The binder covers a patch of a GrpB family protein from Mammaliicoccus where several β-strands lie side by side, bordered by loops. The surface is chemically mixed, with aromatic and aliphatic side chains among polar and charged ones.

The target sequence, which may represent a single domain, is: MEVRLSDFDKDWRNMYLEECKIIKSILEDEVISFEHFGSTSIEGMKAKPVIDMMVIVKNIEKIDLFNDEFLSKGYDLAGEWGIKGRRLIRKGGINRTHHIHIYEQSNPER

The starting design, a helical minibinder of 77 residues, is: QLSRREIIKLVIKLLERLLKAKSKEEVKETIKEFMRDHSGNIISIEREMGGGDFFPDGPDKTKEDWREELEVLKRNL

Structure prediction before any mutation:
Amino acid sequence: MEVRLSDFDKDWRNMYLEECKIIKSILEDEVISFEHFGSTSIEGMKAKPVIDMMVIVKNIEKIDLFNDEFLSKGYDLAGEWGIKGRRLIRKGGINRTHHIHIYEQSNPER
Amino acid sequence: QLSRREIIKLVIKLLERLLKAKSKEEVKETIKEFMRDHSGNIISIEREMGGGDFFPDGPDKTKEDWREELEVLKRNL
Repeated sequence: MEVRLSDFDKDWRNMYLEECKIIKSILEDEVISFEHFGSTSIEGMKAKPVIDMMVIVKNIEKIDLFNDEFLSKGYDLAGEWGIKGRRLIRKGGINRTHHIHIYEQSNPER
Repeated sequence: QLSRREIIKLVIKLLERLLKAKSKEEVKETIKEFMRDHSGNIISIEREMGGGDFFPDGPDKTKEDWREELEVLKRNL
């Protein structure tokens, strides 16, 4: 079945796509694009079951206006976490499922 | 802008240094130095690190995780 993905790869991709919908519902027009990256995006790599995803936005400082909505949906807010101009948002608590890396399109580290 | 191949080479160097570190403090210092040395490319480097929990204060990954990532990166070089 040349178009069928493995069940393992399909589950991680679906988790990523579902999260994109949730993030888009919160950030709306601030979102420019989404990207799935990290070890769960690399075929053949042993990976922790944590989805790494990148969200490119128009204005990173405006993302802070949505902090309460992220918190109400169960996300953990980690701030820049060592990368200037990033907002790192995490889902799942001790059973971590997603790391969401939010960057401005013009971020010089990009 | 560094190419993807150049970024992968930098990540390989970083992982090799992290595997030689003898303490969590040495890991943190190595990461901080690397981030200072490669300002302007940090997001591209994180993208190739095999996960988004790369931080100056100590990533969640183990040395075994880094060895596996290193092997994958070398195959993709």

All structures and changes in binding described here come from computation, not experiment. Each round mutates the best design so far, called the parent, and is judged against it. The starting design cannot be placed on the target with confidence.

## Round 1: I43Y

Carrying I43Y, the modelled complex appears about as stable as the parent's. The mutation puts a larger, aromatic side chain in binder helix 3, but neither version settles into a reliable position, so there are no contacts to compare. The starting design remains the parent.

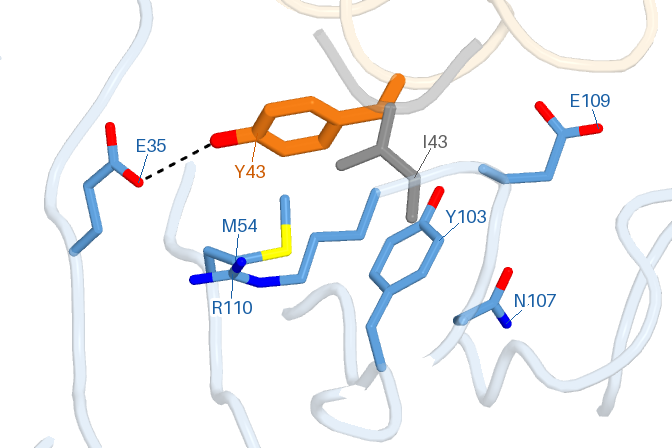
Close-up of I43Y with target Met54, Tyr103 and Glu109, showing the old side chain in gray, the new one in orange and the target's residues in blue. Here and below, any dashes link polar atoms that lie close in one sampled model; the text goes by what most predictions agree on, which may be fewer bonds.

## Round 2: P56Y

Following P56Y, the complex is predicted to be more stable. With proline at this position in helix 4, the binder has no defined placement. Tyr56 nestles among target Trp81, Arg86, Leu88, His99 and His101, hydrogen bonds to Arg86, and forms a backbone hydrogen bond with Arg90. A broad ring with a polar tip suits this partly hydrophobic, partly polar pocket and probably anchors the binder. The variant becomes the parent.

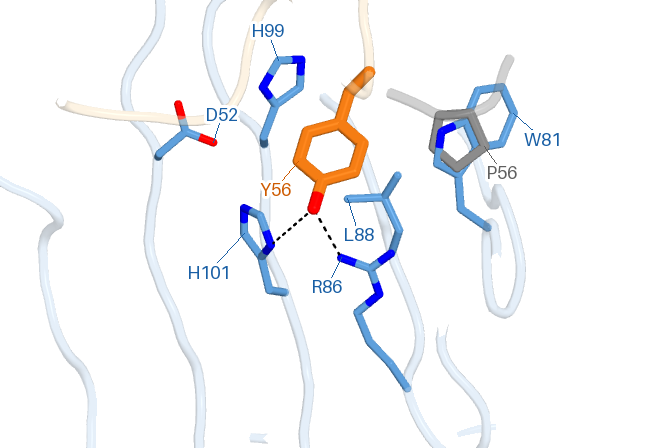
P56Y with target Trp81, Arg86, Leu88, His99 and His101, the old binder superposed on the new pose.

## Round 3: K28W and E46T

The K28W and E46T variant looks, in prediction, like a worse binder than the parent. Lys28 in helix 2 lies against target Trp81, while Glu46 in helix 3 grazes target Phe37 and His101. With a bulky ring at the first site and a short, branched side chain at the second, the placement becomes uncertain. Either mutation could be responsible, and both are dropped.

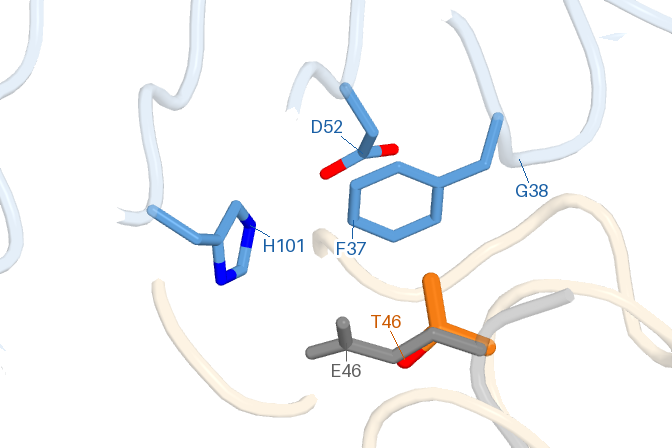
E46T with target Phe37, Asp52 and His101.

## Round 4: R47L

The predicted effect of R47L on binding is negative. Arg47 in helix 3 forms a salt bridge with target Glu35 and rests against target Phe37. With leucine, the binder no longer docks convincingly. Leucine offers hydrophobic surface but no charge, which suggests that the salt bridge helps hold this helix in place. Arg47 stays.

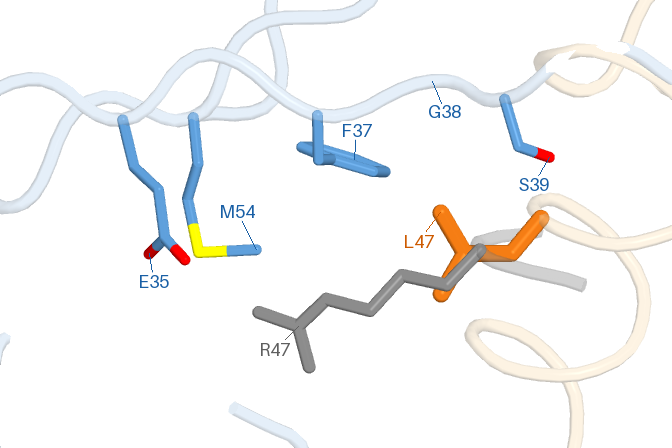
R47L with target Glu35 and Phe37.

## Round 5: M35V and E48P

With M35V and E48P, the computed complex appears far less stable than the parent's. Binder Met35 in helix 2 contacts target Gly82 and Ile83, and Glu48 makes a backbone hydrogen bond with target Thr40. The variant has no dependable placement. Valine has less reach than methionine, and proline may distort helix 3, but their effects cannot be separated. Neither is kept.

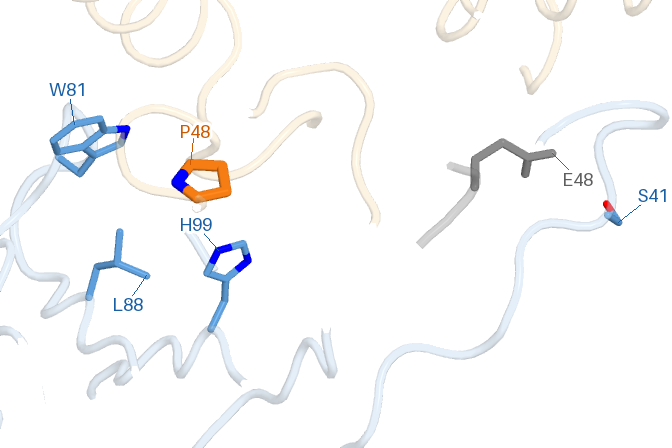
E48P with target Ser41, Trp81, Leu88 and His99, the variant superposed on the earlier design's pose.

## Round 6: F55K and V72I

After F55K and V72I, the predicted stability of the complex falls sharply. In the parent, Phe55 in helix 4 makes a backbone hydrogen bond with target Trp81, and Val72 in helix 5 sits against target Gly44 and Met45. The variant's position is unresolved. Replacing the ring with a charge may unsettle the binder beside Tyr56, or isoleucine may crowd the target loop. Both are discarded.

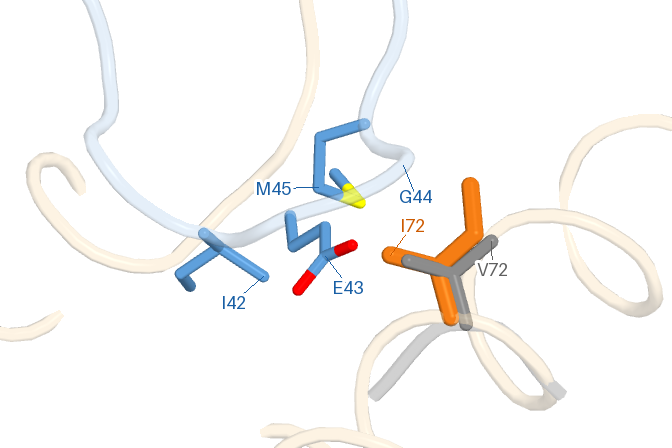
V72I with target Ile42, Gly44 and Met45, the variant superposed on the earlier design's pose.

## Round 7: G52A and E68Q

The G52A and E68Q variant is expected to bind about as well as the parent. Ala52 in helix 4 retains glycine's backbone hydrogen bond with target Asp52 and adds contact with target His99. In helix 5, neutral Gln68 gives up the salt bridge that glutamate makes with target Lys46. The gain and loss may cancel, or both may be minor. The parent is unchanged.

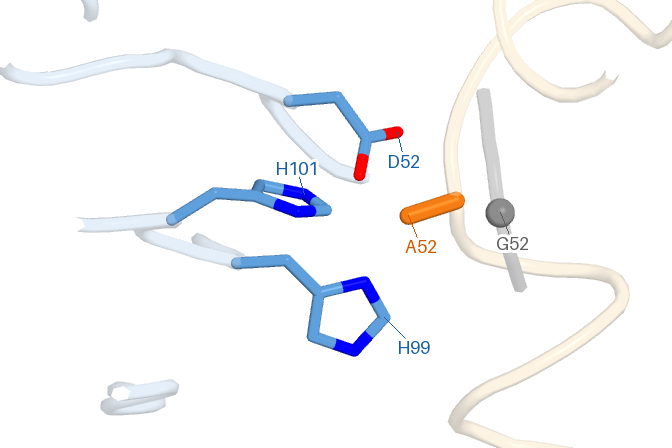
G52A with target Asp52, His99 and His101.

## Round 8: R4N

The computed effect of R4N on binding is roughly neutral. Arg4 in helix 1 hydrogen bonds to target Ser41, whereas the shorter asparagine makes no lasting contact. Elsewhere, binder Asp57 comes to rest against target His99. The bond to Ser41 seems dispensable, but the mutation offers no advantage and is not retained.

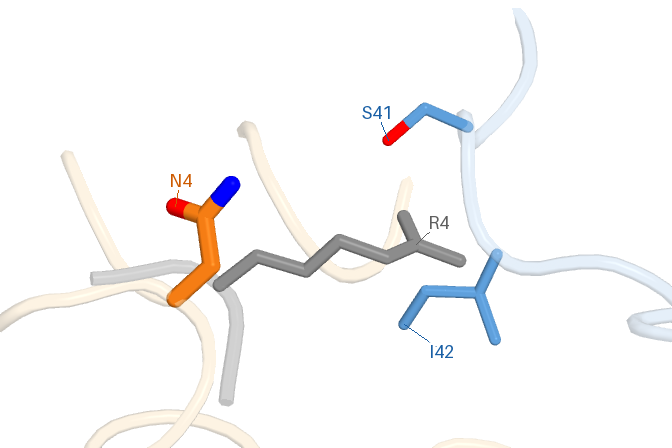
R4N with target Ser41 and Ile42.

## Round 9: E46I and E69Q

Carrying E46I and E69Q, the modelled complex appears more stable than the parent's. Glu46 only brushes target Phe37 and His101, but Ile46 sits firmly against Phe37, a natural partner for a hydrophobic side chain. In helix 5, Gln69 likewise turns a glancing contact with target Met45 into a closer one.

Binder Ser39 and Met49 gain contacts with target Ile83 and Met45, respectively, while binder Ile43 leaves target Arg110. Both mutations remove a charge beside a nonpolar residue, which plausibly helps, though neither can be credited alone. Both pass into the new parent.

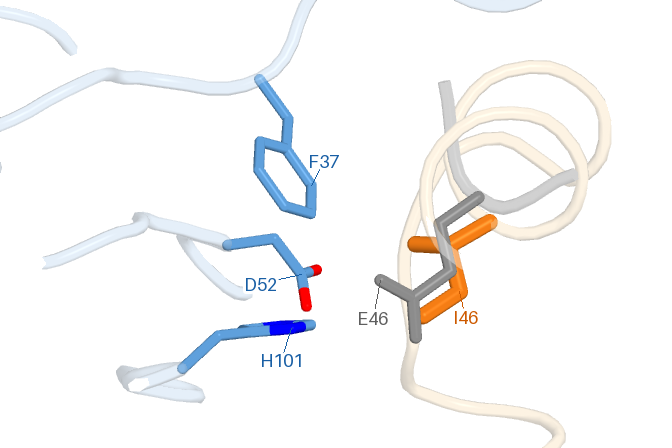
E46I with target Phe37, Asp52 and His101.

## Round 10: M49V and D60G

Following M49V and D60G, the complex is predicted to be much less stable. Met49 in helix 3 lies against target Met45; the shorter valine contacts target Ile42 instead, and binder Leu73 loses its own contact with Ile42. Position 60 has no persistent target partner in either form, but glycine could loosen helix 4. Altered packing, added flexibility or both may be the cause, and the pair is rejected.

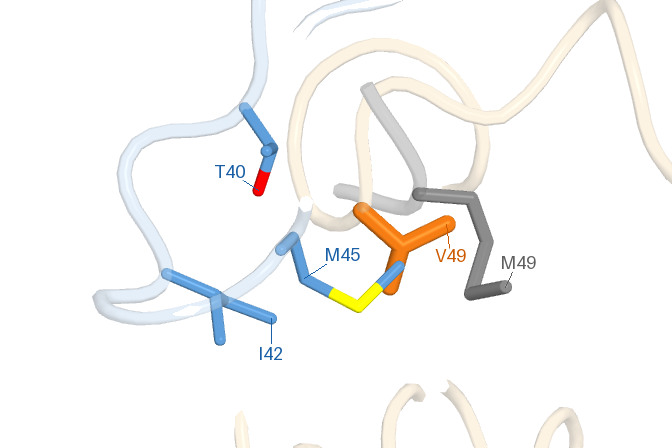
M49V with target Thr40, Ile42 and Met45.

## Round 11: K28D and D57T

The K28D and D57T variant is predicted to be a worse binder than the parent. Asp28 still contacts target Trp81, as lysine does. Thr57, however, loses aspartate's salt bridge with target Arg96 and hydrogen bond to target His99. Nearby, binder Phe55 loses its backbone bond with Trp81, and Tyr56 loses its packing against target Arg86 and backbone bond with target Arg90. This pattern suggests that Asp57 steadies helix 4, although K28D may contribute to the decline. Neither mutation is kept.

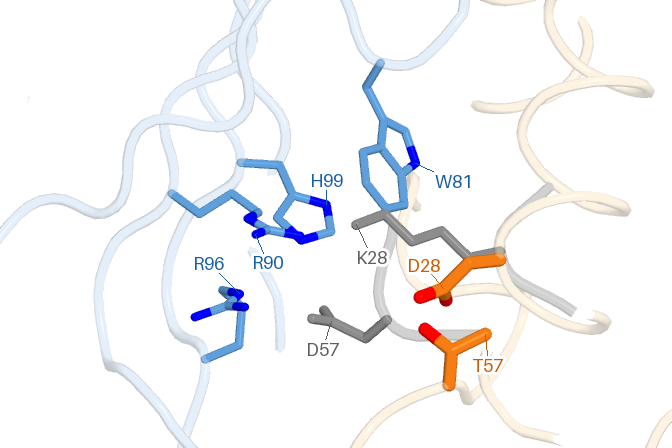
D57T and K28D with target Trp81, Arg90, Arg96 and His99.

## Round 12: E48Q

The predicted effect of E48Q on binding is strongly negative. Glu48 makes a backbone hydrogen bond with target Thr40 and a hydrogen bond to target Ser41, whereas Gln48 only skims these residues and target Ile42. Binder Tyr56 also loses a hydrogen bond to target His101. In this parent, the carboxylate seems to help secure helix 3 against the loop, and it is retained.

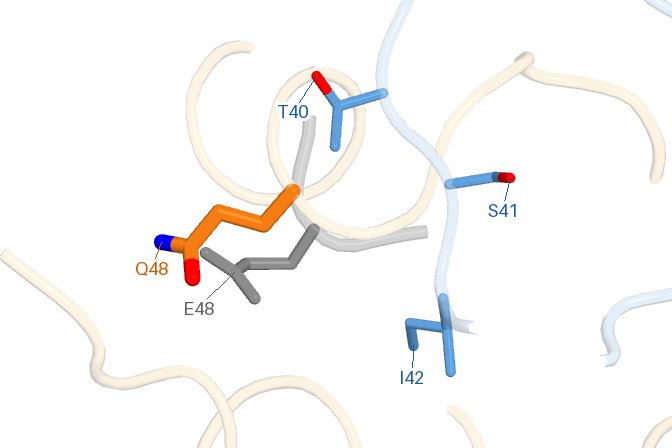
E48Q with target Thr40, Ser41 and Ile42.

## Round 13: R47K

With R47K, the computed complex appears about as stable as the parent's. Lysine preserves both the salt bridge with target Glu35 and the contact with target Phe37. Binder Glu68 and Leu73 lose contacts with target Lys46 and Met45, respectively, at little apparent cost. Set beside R47L, this suggests that a long, positive side chain is what matters here. The parent keeps arginine.

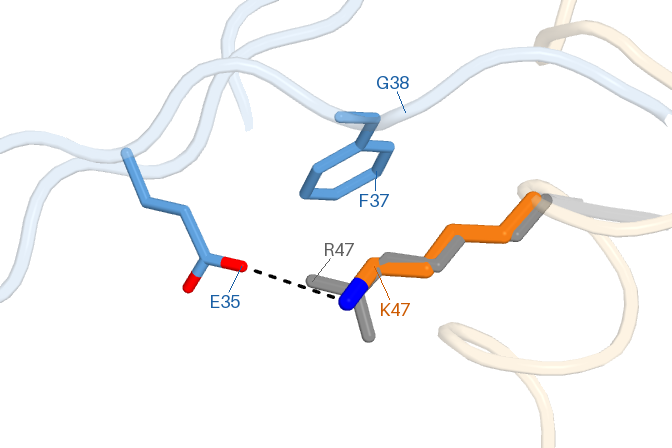
R47K with target Glu35, Phe37 and Gly38.

## Round 14: G52S and F54I

After G52S and F54I, the predicted stability of the complex rises. Where Gly52 offers only a backbone bond with target Asp52, serine hydrogen bonds to both Asp52 and target His99; a small hydroxyl suits these polar neighbors. Binder Ile54 lightly touches target Met45, where phenylalanine has no regular partner.

Binder Ile43 gains contact with target His101, and Met49 with target Ile42. Binder Glu48 loses its backbone bond with target Thr40, while binder Asp53 and Lys61 disengage from target Lys48, the latter relieving a close approach of like charges. The benefit cannot be assigned to one mutation, and both are carried forward.

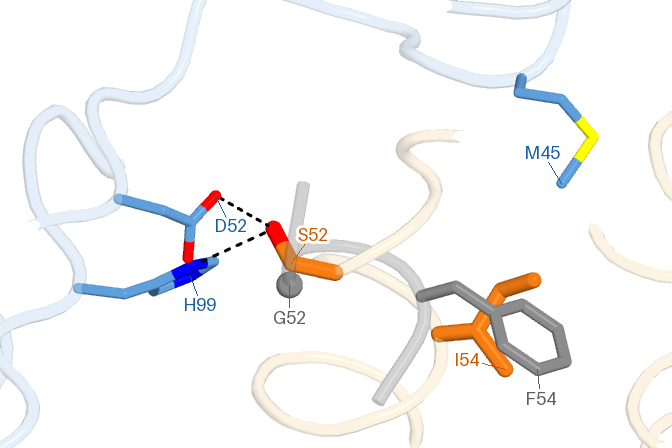
G52S and F54I with target Met45, Asp52 and His99.

## Round 15: I31S

The I31S variant looks, in the model, like a worse binder than the parent. Both side chains make only marginal contact with target Trp81, so the direct contact explains little. Elsewhere, some contacts form, but binder Ile43 leaves target His101, and Phe55 and Tyr56 lose their backbone bonds with target Trp81 and Arg90. Isoleucine's hydrophobic bulk in helix 2 may support the surrounding interface. Ile31 stays.

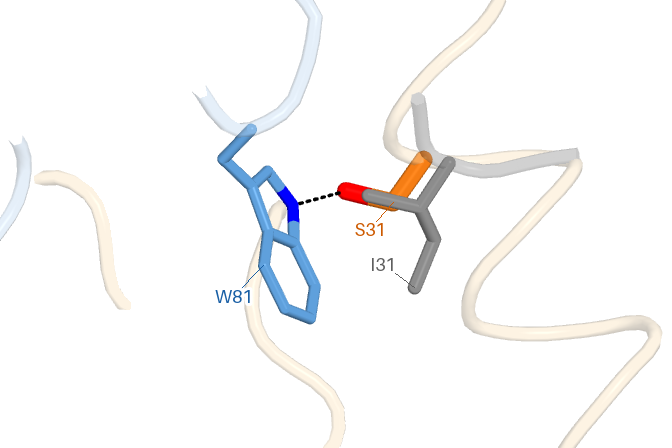
I31S with target Trp81.

## Round 16: E48Q

The predicted effect of E48Q on binding, in the current parent, is positive. Glutamate and glutamine both just graze target Thr40, so the contacts do not account for the gain. The contrast with round 12 may arise because Glu48 no longer makes its hydrogen bonds to the loop, leaving little to lose when its charge is removed. Gln48 is carried forward.

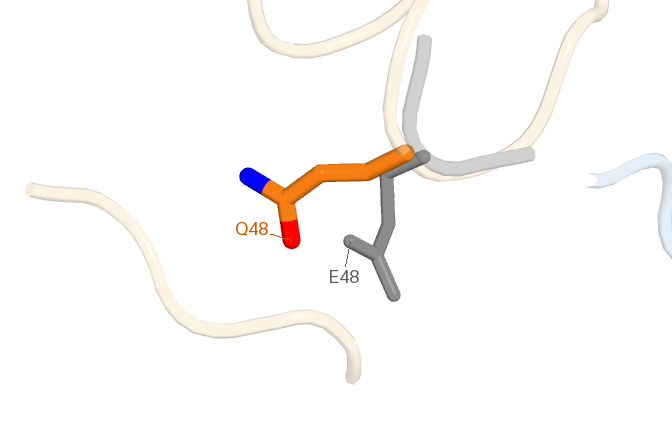
Close-up of E48Q, with no target residue near enough to be drawn.

## Round 17: I31S and G40K

Carrying I31S and G40K, the modelled complex appears less stable than the parent's. Ser31 keeps isoleucine's contact with target Trp81 and adds a hydrogen bond to it. Lys40, in a binder loop, lies against target Glu109, which glycine scarcely reaches. Despite these and other gains, binder Ile8, Ile43 and Phe55 lose interactions with target Ile42, His101 and Trp81, respectively. The result echoes I31S alone and leaves the role of G40K unclear. Both are dropped.

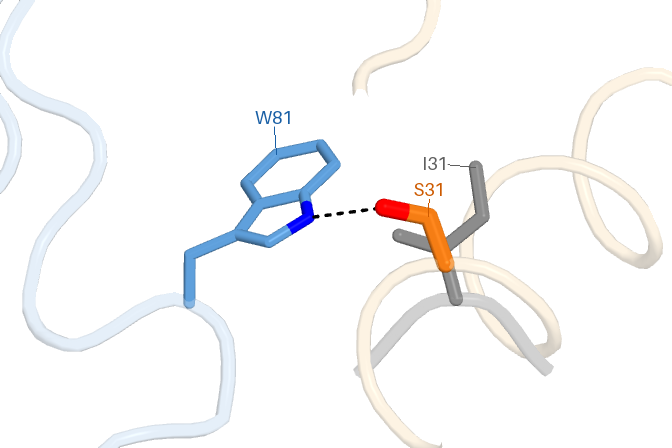
I31S with target Trp81.

## Round 18: M35V and M49V

Following M35V and M49V, the complex is predicted to be far less stable. Val35 retains methionine's contacts with target Gly82 and Ile83 but no longer reaches Trp81, while Val49 still meets target Ile42. Binder Arg36 gains contact with Gly82, but Ile43 withdraws from target His101 and Tyr103, and Tyr56 loses its hydrogen bond to His101. Short, β-branched valines may fill these helical sites poorly, though neither is tested alone. Both methionines remain.

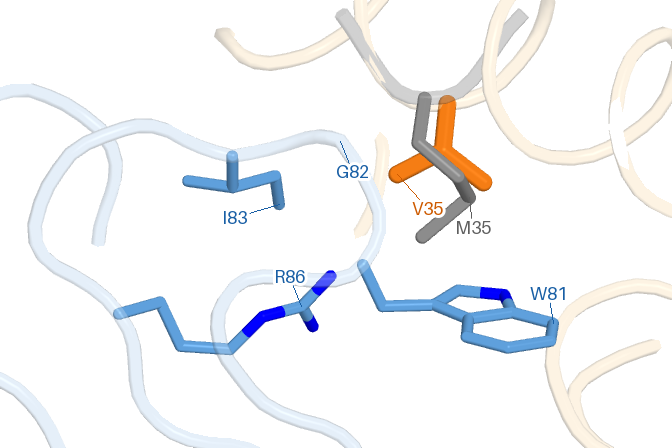
M35V with target Trp81, Gly82, Ile83 and Arg86.

## Round 19: M35F

The M35F variant is expected to bind far worse than the parent. Phenylalanine meets the same target residues as methionine: Trp81, Gly82 and Ile83. Although hydrogen bonds form elsewhere, binder Ser39 loses contact with Ile83, and both Ile43 and Tyr56 lose interactions with target His101. The rigid ring may shift the binder where flexible methionine adapts. Together with the valine variants, this suggests that shape matters here as well as hydrophobicity. Met35 stays.

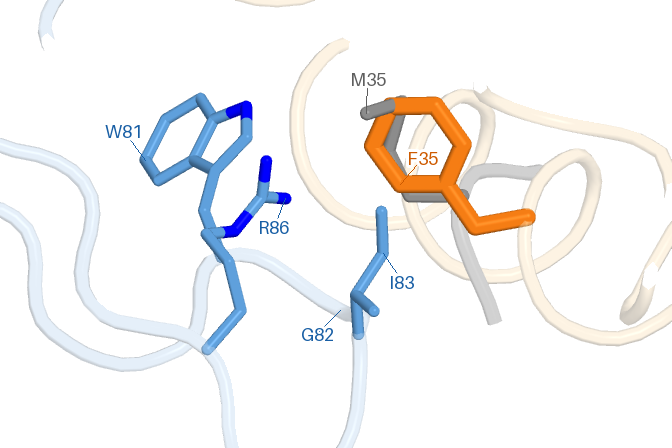
M35F with target Trp81, Gly82, Ile83 and Arg86.

## The resulting interface

The best design overall comes from round 16 and carries E46I, E48Q, G52S, F54I, P56Y and E69Q. It is predicted to bind far better than the starting design, with a confidently modelled interface.

Its sequence is: QLSRREIIKLVIKLLERLLKAKSKEEVKETIKEFMRDHSGNIISIIRQMGGSDIFYDGPDKTKEDWREQLEVLKRNL

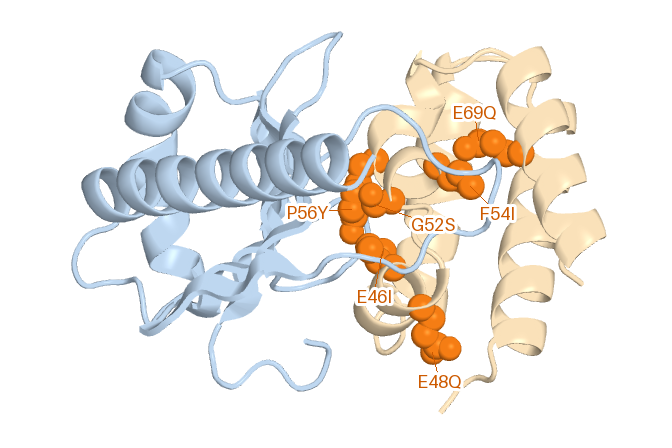
The whole final complex, with the target in pale blue, the binder in pale orange and the side chains that differ from the start as orange spheres.

The predictions favor an interface built around tyrosine at binder position 56, filling the pocket formed by target Trp81, Arg86, Leu88, His99 and His101. Beside it, they favor a small hydrogen-bonding residue at 52 for target Asp52 and His99, and an acid at 57 for target Arg96, although both preferences rest on paired mutations.

Along helix 3, the favored design places hydrophobic Ile43 and Ile46 against target Phe37, with Ile43 also reaching target Met54, His101 and Tyr103. Position 47 calls for arginine or lysine to pair with target Glu35. Around the target's Trp81 loop, the models prefer flexible methionine at binder position 35 and isoleucine over serine at 31. The target loop from Ile42 to Met45 is met by largely uncharged side chains, including binder Met49, Gln69, Val72 and Leu73.

The predictions argue against removing the positive charge at 47, placing a rigid ring at 35, or shortening the methionines to valine, though that last evidence comes only from double mutants. At position 48 they depend on context, favoring glutamate while it hydrogen bonds to the target loop and glutamine once those bonds are gone.